The target is the CinA domain protein from Synergistota.

Target sequence: MIDLFPADIKDLSLRLKELCLDGKVKIALAESCTGGLIGGAVTEIAGSSAYFQGTAGTYSNEAKEKILSVSPEVIAKHGAVSSECAEAMAEGALKLYEANMVISVTGVAGPDGGSEEKPVGTVWFGIAGTGRSPSSFRKNFSGERSTIRMKTVRVALETLISGLGGALV

Starting minibinder: NAYDNHSPRDSATFDRLMALFQRLFGGMPLFMEFLRRQVEDDDDDEDLKSTFRMVFKFFSPNVGASDSDAAELERIAQ

Predicted complex (target, then binder):
Amino acid sequence: MIDLFPADIKDLSLRLKELCLDGKVKIALAESCTGGLIGGAVTEIAGSSAYFQGTAGTYSNEAKEKILSVSPEVIAKHGAVSSECAEAMAEGALKLYEANMVISVTGVAGPDGGSEEKPVGTVWFGIAGTGRSPSSFRKNFSGERSTIRMKTVRVALETLISGLGGALV
Amino acid sequence: NAYDNHSPRDSATFDRLMALFQRLFGGMPLFMEFLRRQVEDDDDDEDLKSTFRMVFKFFSPNVGASDSDAAELERIAQ
């Protein structure tokens, strides 16, 4: 009856299911600015418990530290919206959930909270995987809060799909 | 020019990055599809370069990318 997510997001989540099942891959998420929306998109697909371990909704700095073991020094030195924090969140969730691949997101969804260095729409994505060094990238999304959050969901799913299609072992 | 300060991305740079990545990762079609979408979404050029660097760093072991491939990436992305 009511669709929680746009059709393109649901298509991405279906493709993610196929890749995870084919590769016997377990995934997890670490979310800040999306508040759990990426996990919502993944779990919209029936049977996602077979490959989806969970999402850590670490919205506050304290939650990043306590749940994902992000060091207070990383946050104090680089801020929560940073490559360093995104990578630490992804590594934390990889360990916490015993997953094979993790995407983390931390950013400024707005309308407030931006700065010159990290304007509204700045989102860092962290990537962690078994046996690999973590990596990260940044996007500067345009639009209002809900648009920025949904673009973040879309890129997170696309990144997971590209990683699984790229033969993560 | 004052007409489109946001627009023309340096298409030569990104054509060259796509060519490099096609040579390295062309056996991974979903991956190449992801990169094409990133180029099409008209993001900040430096953010797009960040995405190519992430992809290379994280996935270069899957294709046995060399130090000369890394140098080529940085030469193009400069």

All structures and binding effects here are computed rather than measured, and they may be mistaken.

## Design 1: D47S

D47S is evaluated for its effect on binding, and the prediction is strongly favorable. In binder helix 3, Asp47 lies against target Arg138, Lys139 and Asn140, forming a salt bridge with the arginine. Serine keeps only the hydrogen bonds to Asn140, but binder Asp44 now reaches that residue too, and binder Ser50 meets target Phe137. The smaller, neutral side chain may let its neighbors settle closer. This design becomes the current lead.

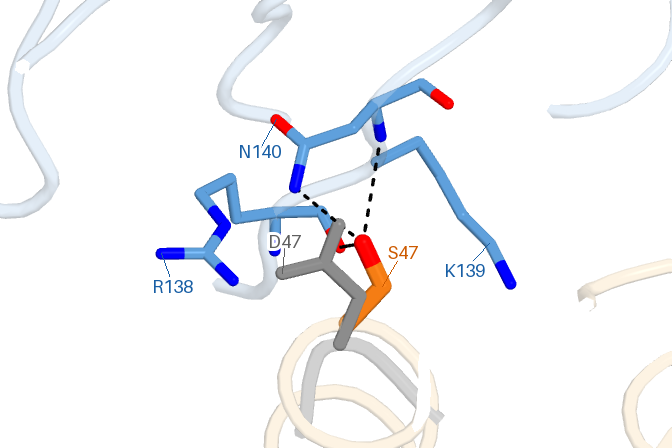
D47S beside target Arg138, Lys139 and Asn140, with the old side chain gray, the new one orange and target residues blue. Dashes in these pictures mark polar contacts in a single prediction; the text goes by what most predictions agree on, which may be fewer bonds.

## Design 2: F34S

Given F34S, predicted binding drops. Phe34 in binder helix 2 covers Glu158, Thr159 and Ser162 on a target helix, while serine reaches only Ser162. The salt bridge from binder Arg37 to target Glu158 also goes, and new contacts from binder Tyr3 apparently do not compensate. Phe34 stays.

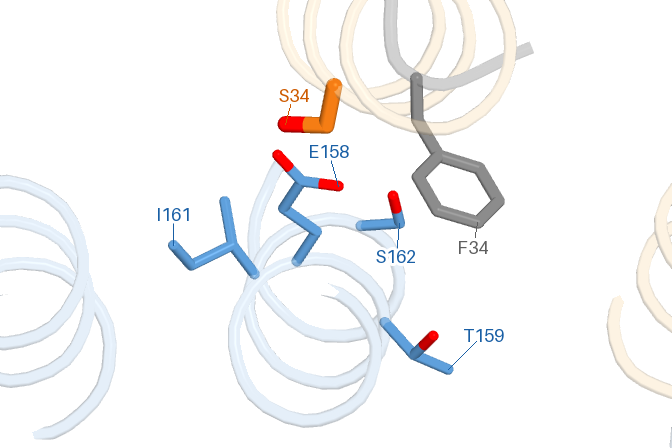
F34S with target Glu158, Thr159 and Ser162.

## Design 3: Q38Y

The Q38Y variant is predicted to engage the target far less strongly than the current lead. Gln38 in binder helix 2 hydrogen-bonds to target Lys139. The variant cannot be placed reliably, so crowding by the rigid tyrosine ring is only a possible explanation.

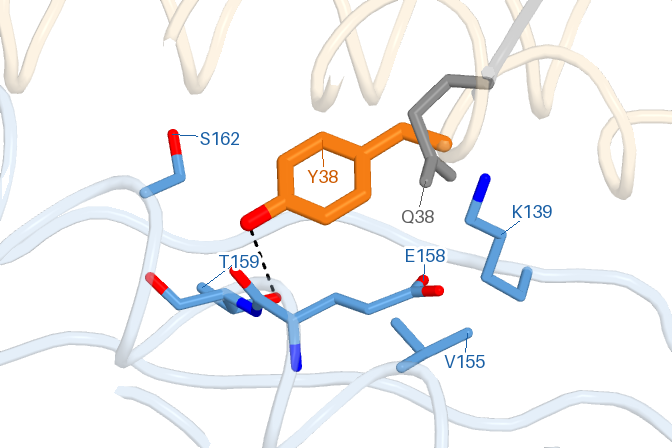
Q38Y with target Lys139, Val155 and Glu158.

## Design 4: F58N

If F58N is made, binding is expected to be much poorer. Phe58 in binder helix 3 rests against target Ile127, Ala128, Arg132 and Ser135. No dependable bound structure emerges with asparagine, which is probably too small and polar to cover this partly nonpolar patch.

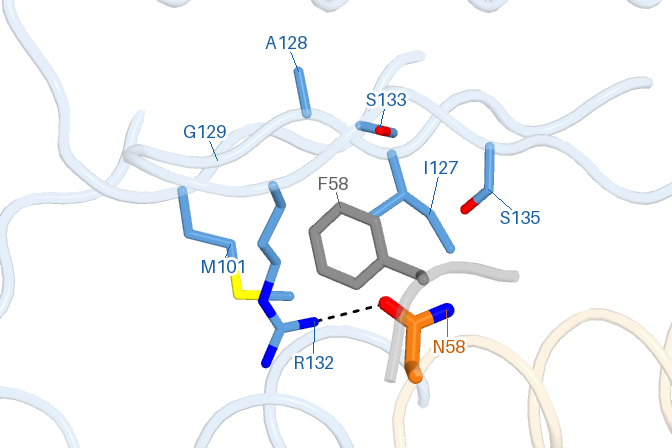
F58N with target Ile127, Ala128, Arg132 and Ser135.

## Design 5: N62S

Introduced into binder helix 3, N62S compromises the computed affinity. Serine keeps the hydrogen bond that asparagine makes to target Arg132 and adds one to the backbone of target Ala167. Binder Asp44 loses its packing against target Asn140, but the contacts do not clearly explain the decline.

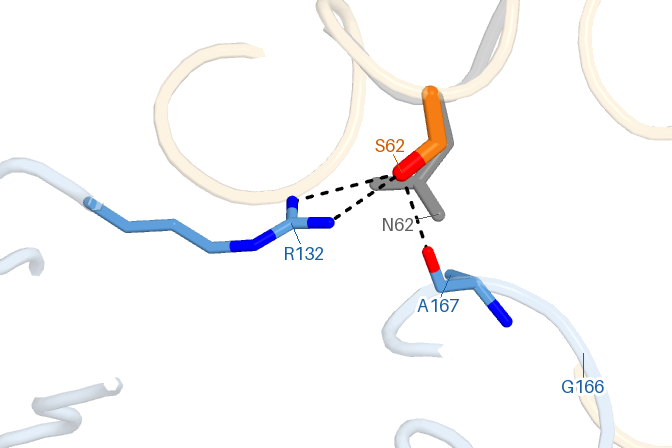
N62S near target Arg132, Gly166 and Ala167.

## Design 6: M54H

With M54H, the predicted affinity falls sharply. Met54 in binder helix 3 spreads over target strand residues Ile127, Ser135, Ser136 and Phe137. Histidine keeps the backbone hydrogen bond to Ser135 but no longer reaches Ile127, and binder Ser47, Ser50 and Lys57 lose contacts as well. A polar ring seems a poor substitute for a flexible, nonpolar chain.

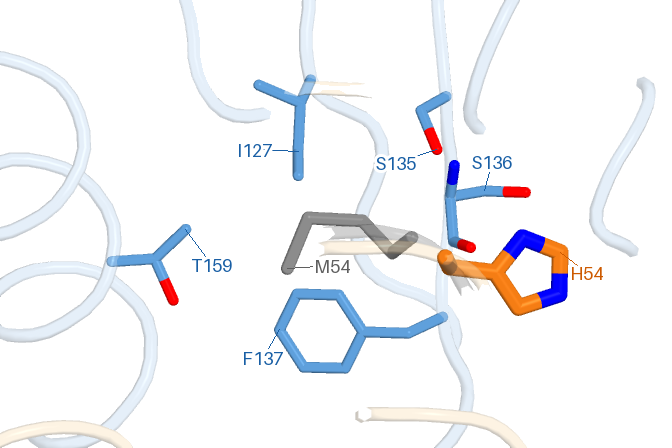
M54H with target Ile127, Ser135, Ser136 and Phe137.

## Design 7: F31D

F31D is assessed next, and the computed call is strongly unfavorable. Phe31 in binder helix 2 leans on target Ser162, which aspartate only grazes, and binder Met28 parts from target Gly166. The likely cost is a charge placed near the interface without a partner.

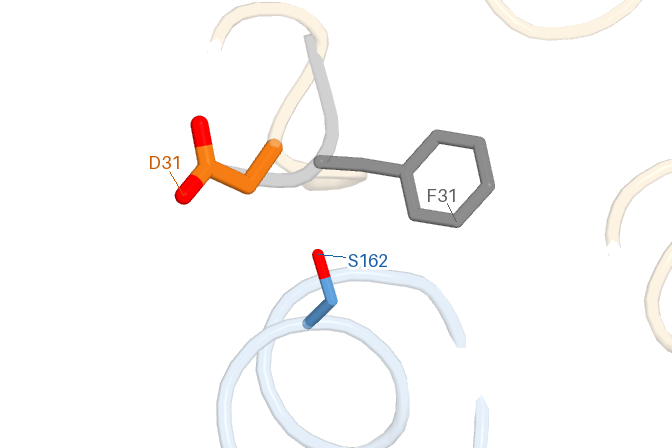
F31D beside target Ser162.

## Design 8: T51E

Modelled binding, given T51E, drops. Thr51 in binder helix 3 hydrogen-bonds to target Lys139. Glutamate makes that a salt bridge and also touches target Phe137, while binder Asp44 loses its packing on target Asn140. Acidic binder residues already serve this lysine, so another may not repay the cost of shedding its water.

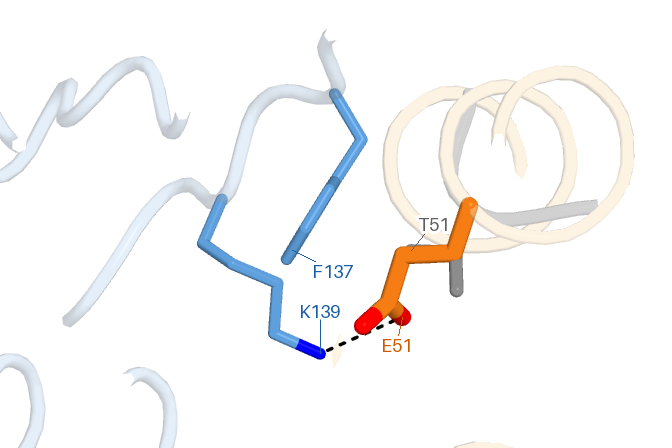
T51E with target Phe137 and Lys139.

## Design 9: N62E

The N62E variant engages the target less strongly than the current lead in the prediction. A salt bridge to target Arg132 replaces the asparagine's hydrogen bond, and binder Asp44 again loses its packing on target Asn140. The charges match, so the cost may lie in fitting or ordering the longer side chain.

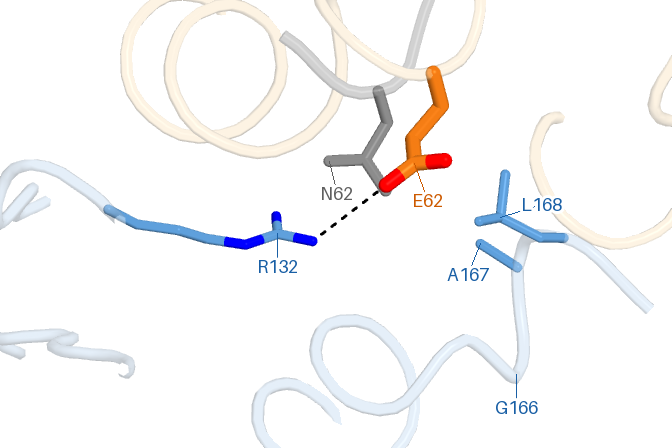
N62E near target Arg132, Ala167 and Leu168.

## Design 10: F59V

If F59V is made, predicted binding is far poorer. Phe59 in binder helix 3 lies over target Gly163, where the lack of a side chain leaves helix backbone open to a flat ring. The variant has no trustworthy placement, and short, branched valine plausibly cannot cover that surface.

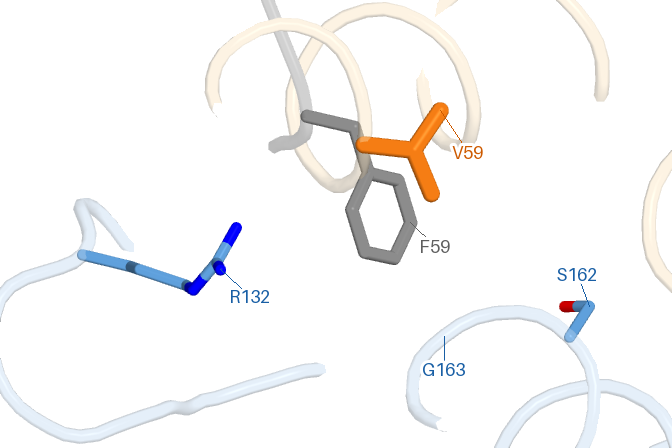
F59V with target Arg132, Ser162 and Gly163.

## Design 11: M54I

Introduced into the binder, M54I severely compromises the modelled affinity. No reliable arrangement is found to compare with methionine's contacts along target Ile127 and Ser135 to Phe137. Together with the histidine result, this suggests that the site needs methionine's reach and unbranched shape, and that hydrophobicity alone is not enough.

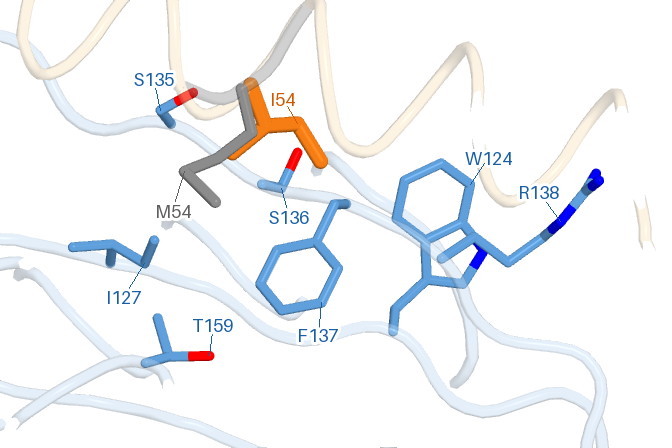
M54I laid onto the earlier design's pose, with target Ile127, Ser135 and Phe137.

## Design 12: N62D

With N62D, the predicted affinity rises. Aspartate turns the hydrogen bond with target Arg132 into a salt bridge and rests against target Ala167. Elsewhere, binder Asp41 and Asp43 take over from Asp42 in pairing with target Lys139.

Since glutamate also bridges to Arg132, the benefit seems to require negative charge on a short side chain. Binder Asp44 loses its packing on target Asn140 here too, so that loss alone is unlikely to explain the earlier declines. D47S/N62D becomes the current lead.

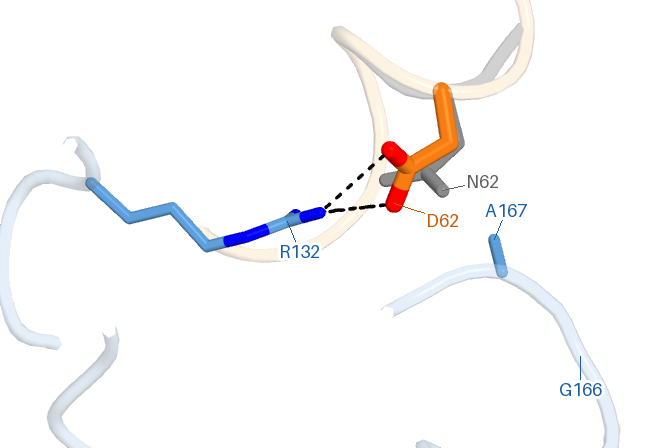
N62D near target Arg132, Gly166 and Ala167.

## Design 13: D62R

D62R is evaluated against the new lead, and the prediction is strongly unfavorable. The replacement removes the acidic partner of target Arg132 and puts a long, positive side chain in its place. Repulsion is a reasonable inference, though the bound geometry is too uncertain to confirm it.

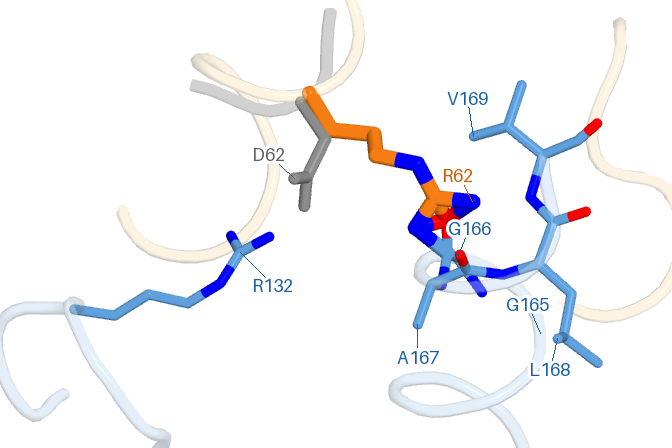
D62R near target Arg132, Gly166, Ala167 and Leu168.

## Design 14: F58L

Given F58L, computed binding drops steeply. In the current lead, binder Phe58 contacts target Ile127 to Gly129, Arg132, Ser133 and Ser135. Leucine is also nonpolar, yet like asparagine it yields no convincing complex, which points to a need for the broad aromatic ring.

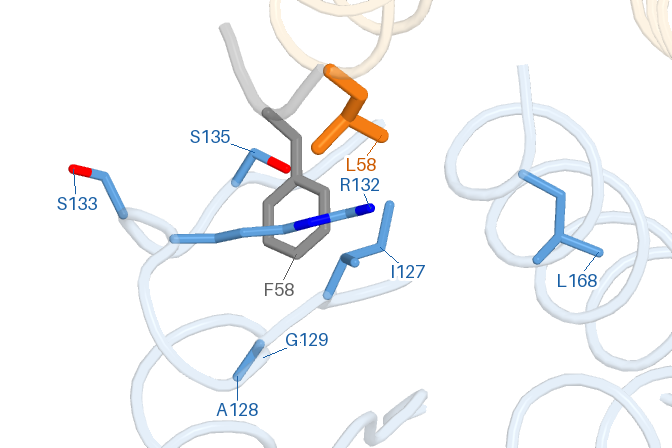
F58L with target Ile127, Gly129, Arg132 and Ser135.

## Design 15: F59S

The F59S variant is expected to engage the target far more weakly than the current lead. Serine removes the ring that covers target Gly163, and the binder's position becomes uncertain. With valine faring similarly, lost size or flatness is a likelier cause than polarity.

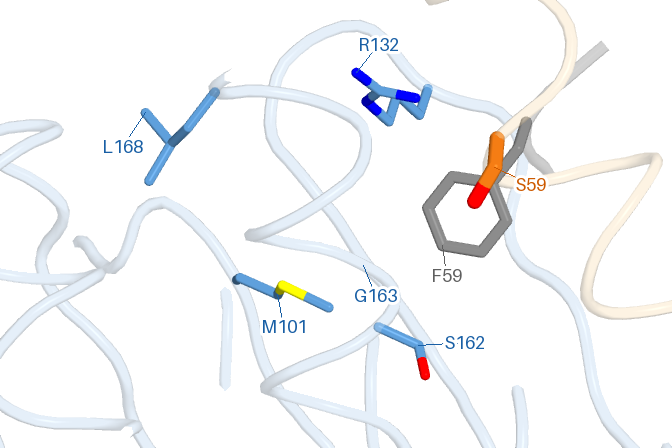
F59S with target Ser162, Gly163 and Leu168.

## Design 16: F59H

If F59H is made, binding is predicted to be comparable. Histidine lies on target Gly163 as phenylalanine does, supporting the idea that a flat ring is what matters, even a polar one. With no clear gain, the current lead keeps Phe59.

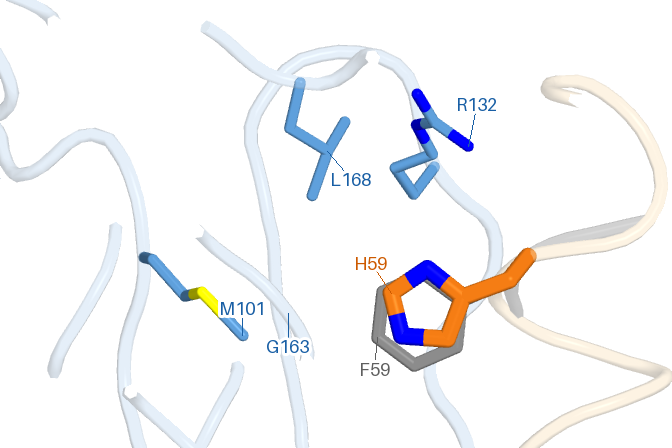
F59H with target Arg132, Gly163 and Leu168.

## Design 17: F31V

Introduced into binder helix 2, F31V greatly improves the predicted affinity. Phe31 contacts target Ser162 and Gly163, whereas valine just brushes Ser162. Some packing is lost elsewhere, but binder Leu30 gains target Leu164 and binder Phe34 gains target Phe137.

Removing bulk may let the helix seat better. Aspartate is also small and has the opposite effect, so staying nonpolar appears to matter. F31V joins D47S/N62D in the current lead.

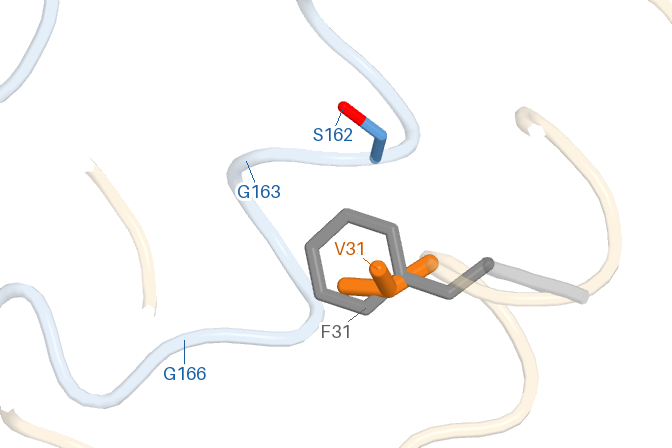
F31V beside target Ser162, Gly163 and Gly166.

## Design 18: S50A

With S50A, the modelled affinity falls. Ser50 in binder helix 3 touches target Phe137 and hydrogen-bonds to the backbone of target Arg138. Alanine only skims this strand, and binder Phe34 loses its contact with Phe137. The hydroxyl probably helps hold the helix against the strand, and Ser50 is retained.

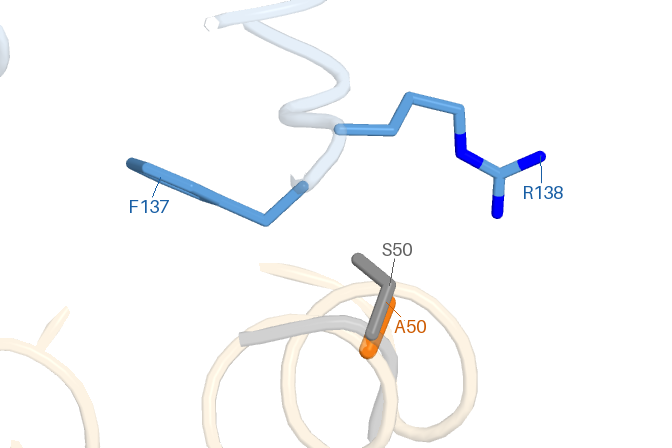
S50A beside target Phe137 and Arg138.

## Final design

The best design overall is F31V/D47S/N62D. It is predicted to bind far better than the start, and its interface is modelled with confidence.

Final sequence: NAYDNHSPRDSATFDRLMALFQRLFGGMPLVMEFLRRQVEDDDDDESLKSTFRMVFKFFSPDVGASDSDAAELERIAQ

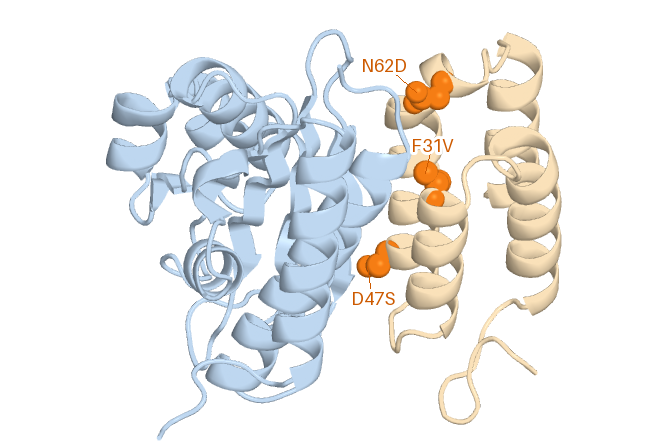
The whole final complex, with the target pale blue, the binder pale orange and side chains that differ from the start as orange spheres.

## What this target wants

The predictions favor a nonpolar core built from binder helices 2 and 3. It uses a large side chain at Phe34 against the target helix, flexible Met54 across the strands, and aromatic Phe58 beside target Ile127 to Gly129. Binder position 59 suits a flat ring over target Gly163, either phenylalanine or histidine, while position 31 does best with small, nonpolar valine.

Around that core, the predictions favor compact polar side chains. Binder Ser47, Ser50 and Thr51 line the target strand at Phe137 and Arg138, and binder Asp62 pairs with target Arg132. Binder Gln38 and the acidic loop that follows it engage target Lys139.

The replacements to avoid, on these predictions, shrink binder Phe34 or Phe58, remove the ring at 59 or the hydroxyl at 50, or put a branched or ring side chain at 54. Tyrosine at 38, aspartate at 31 and arginine at 62 are also strongly disfavored. An added salt bridge is not enough by itself: glutamate forms one at either 51 or 62 and still lowers predicted binding.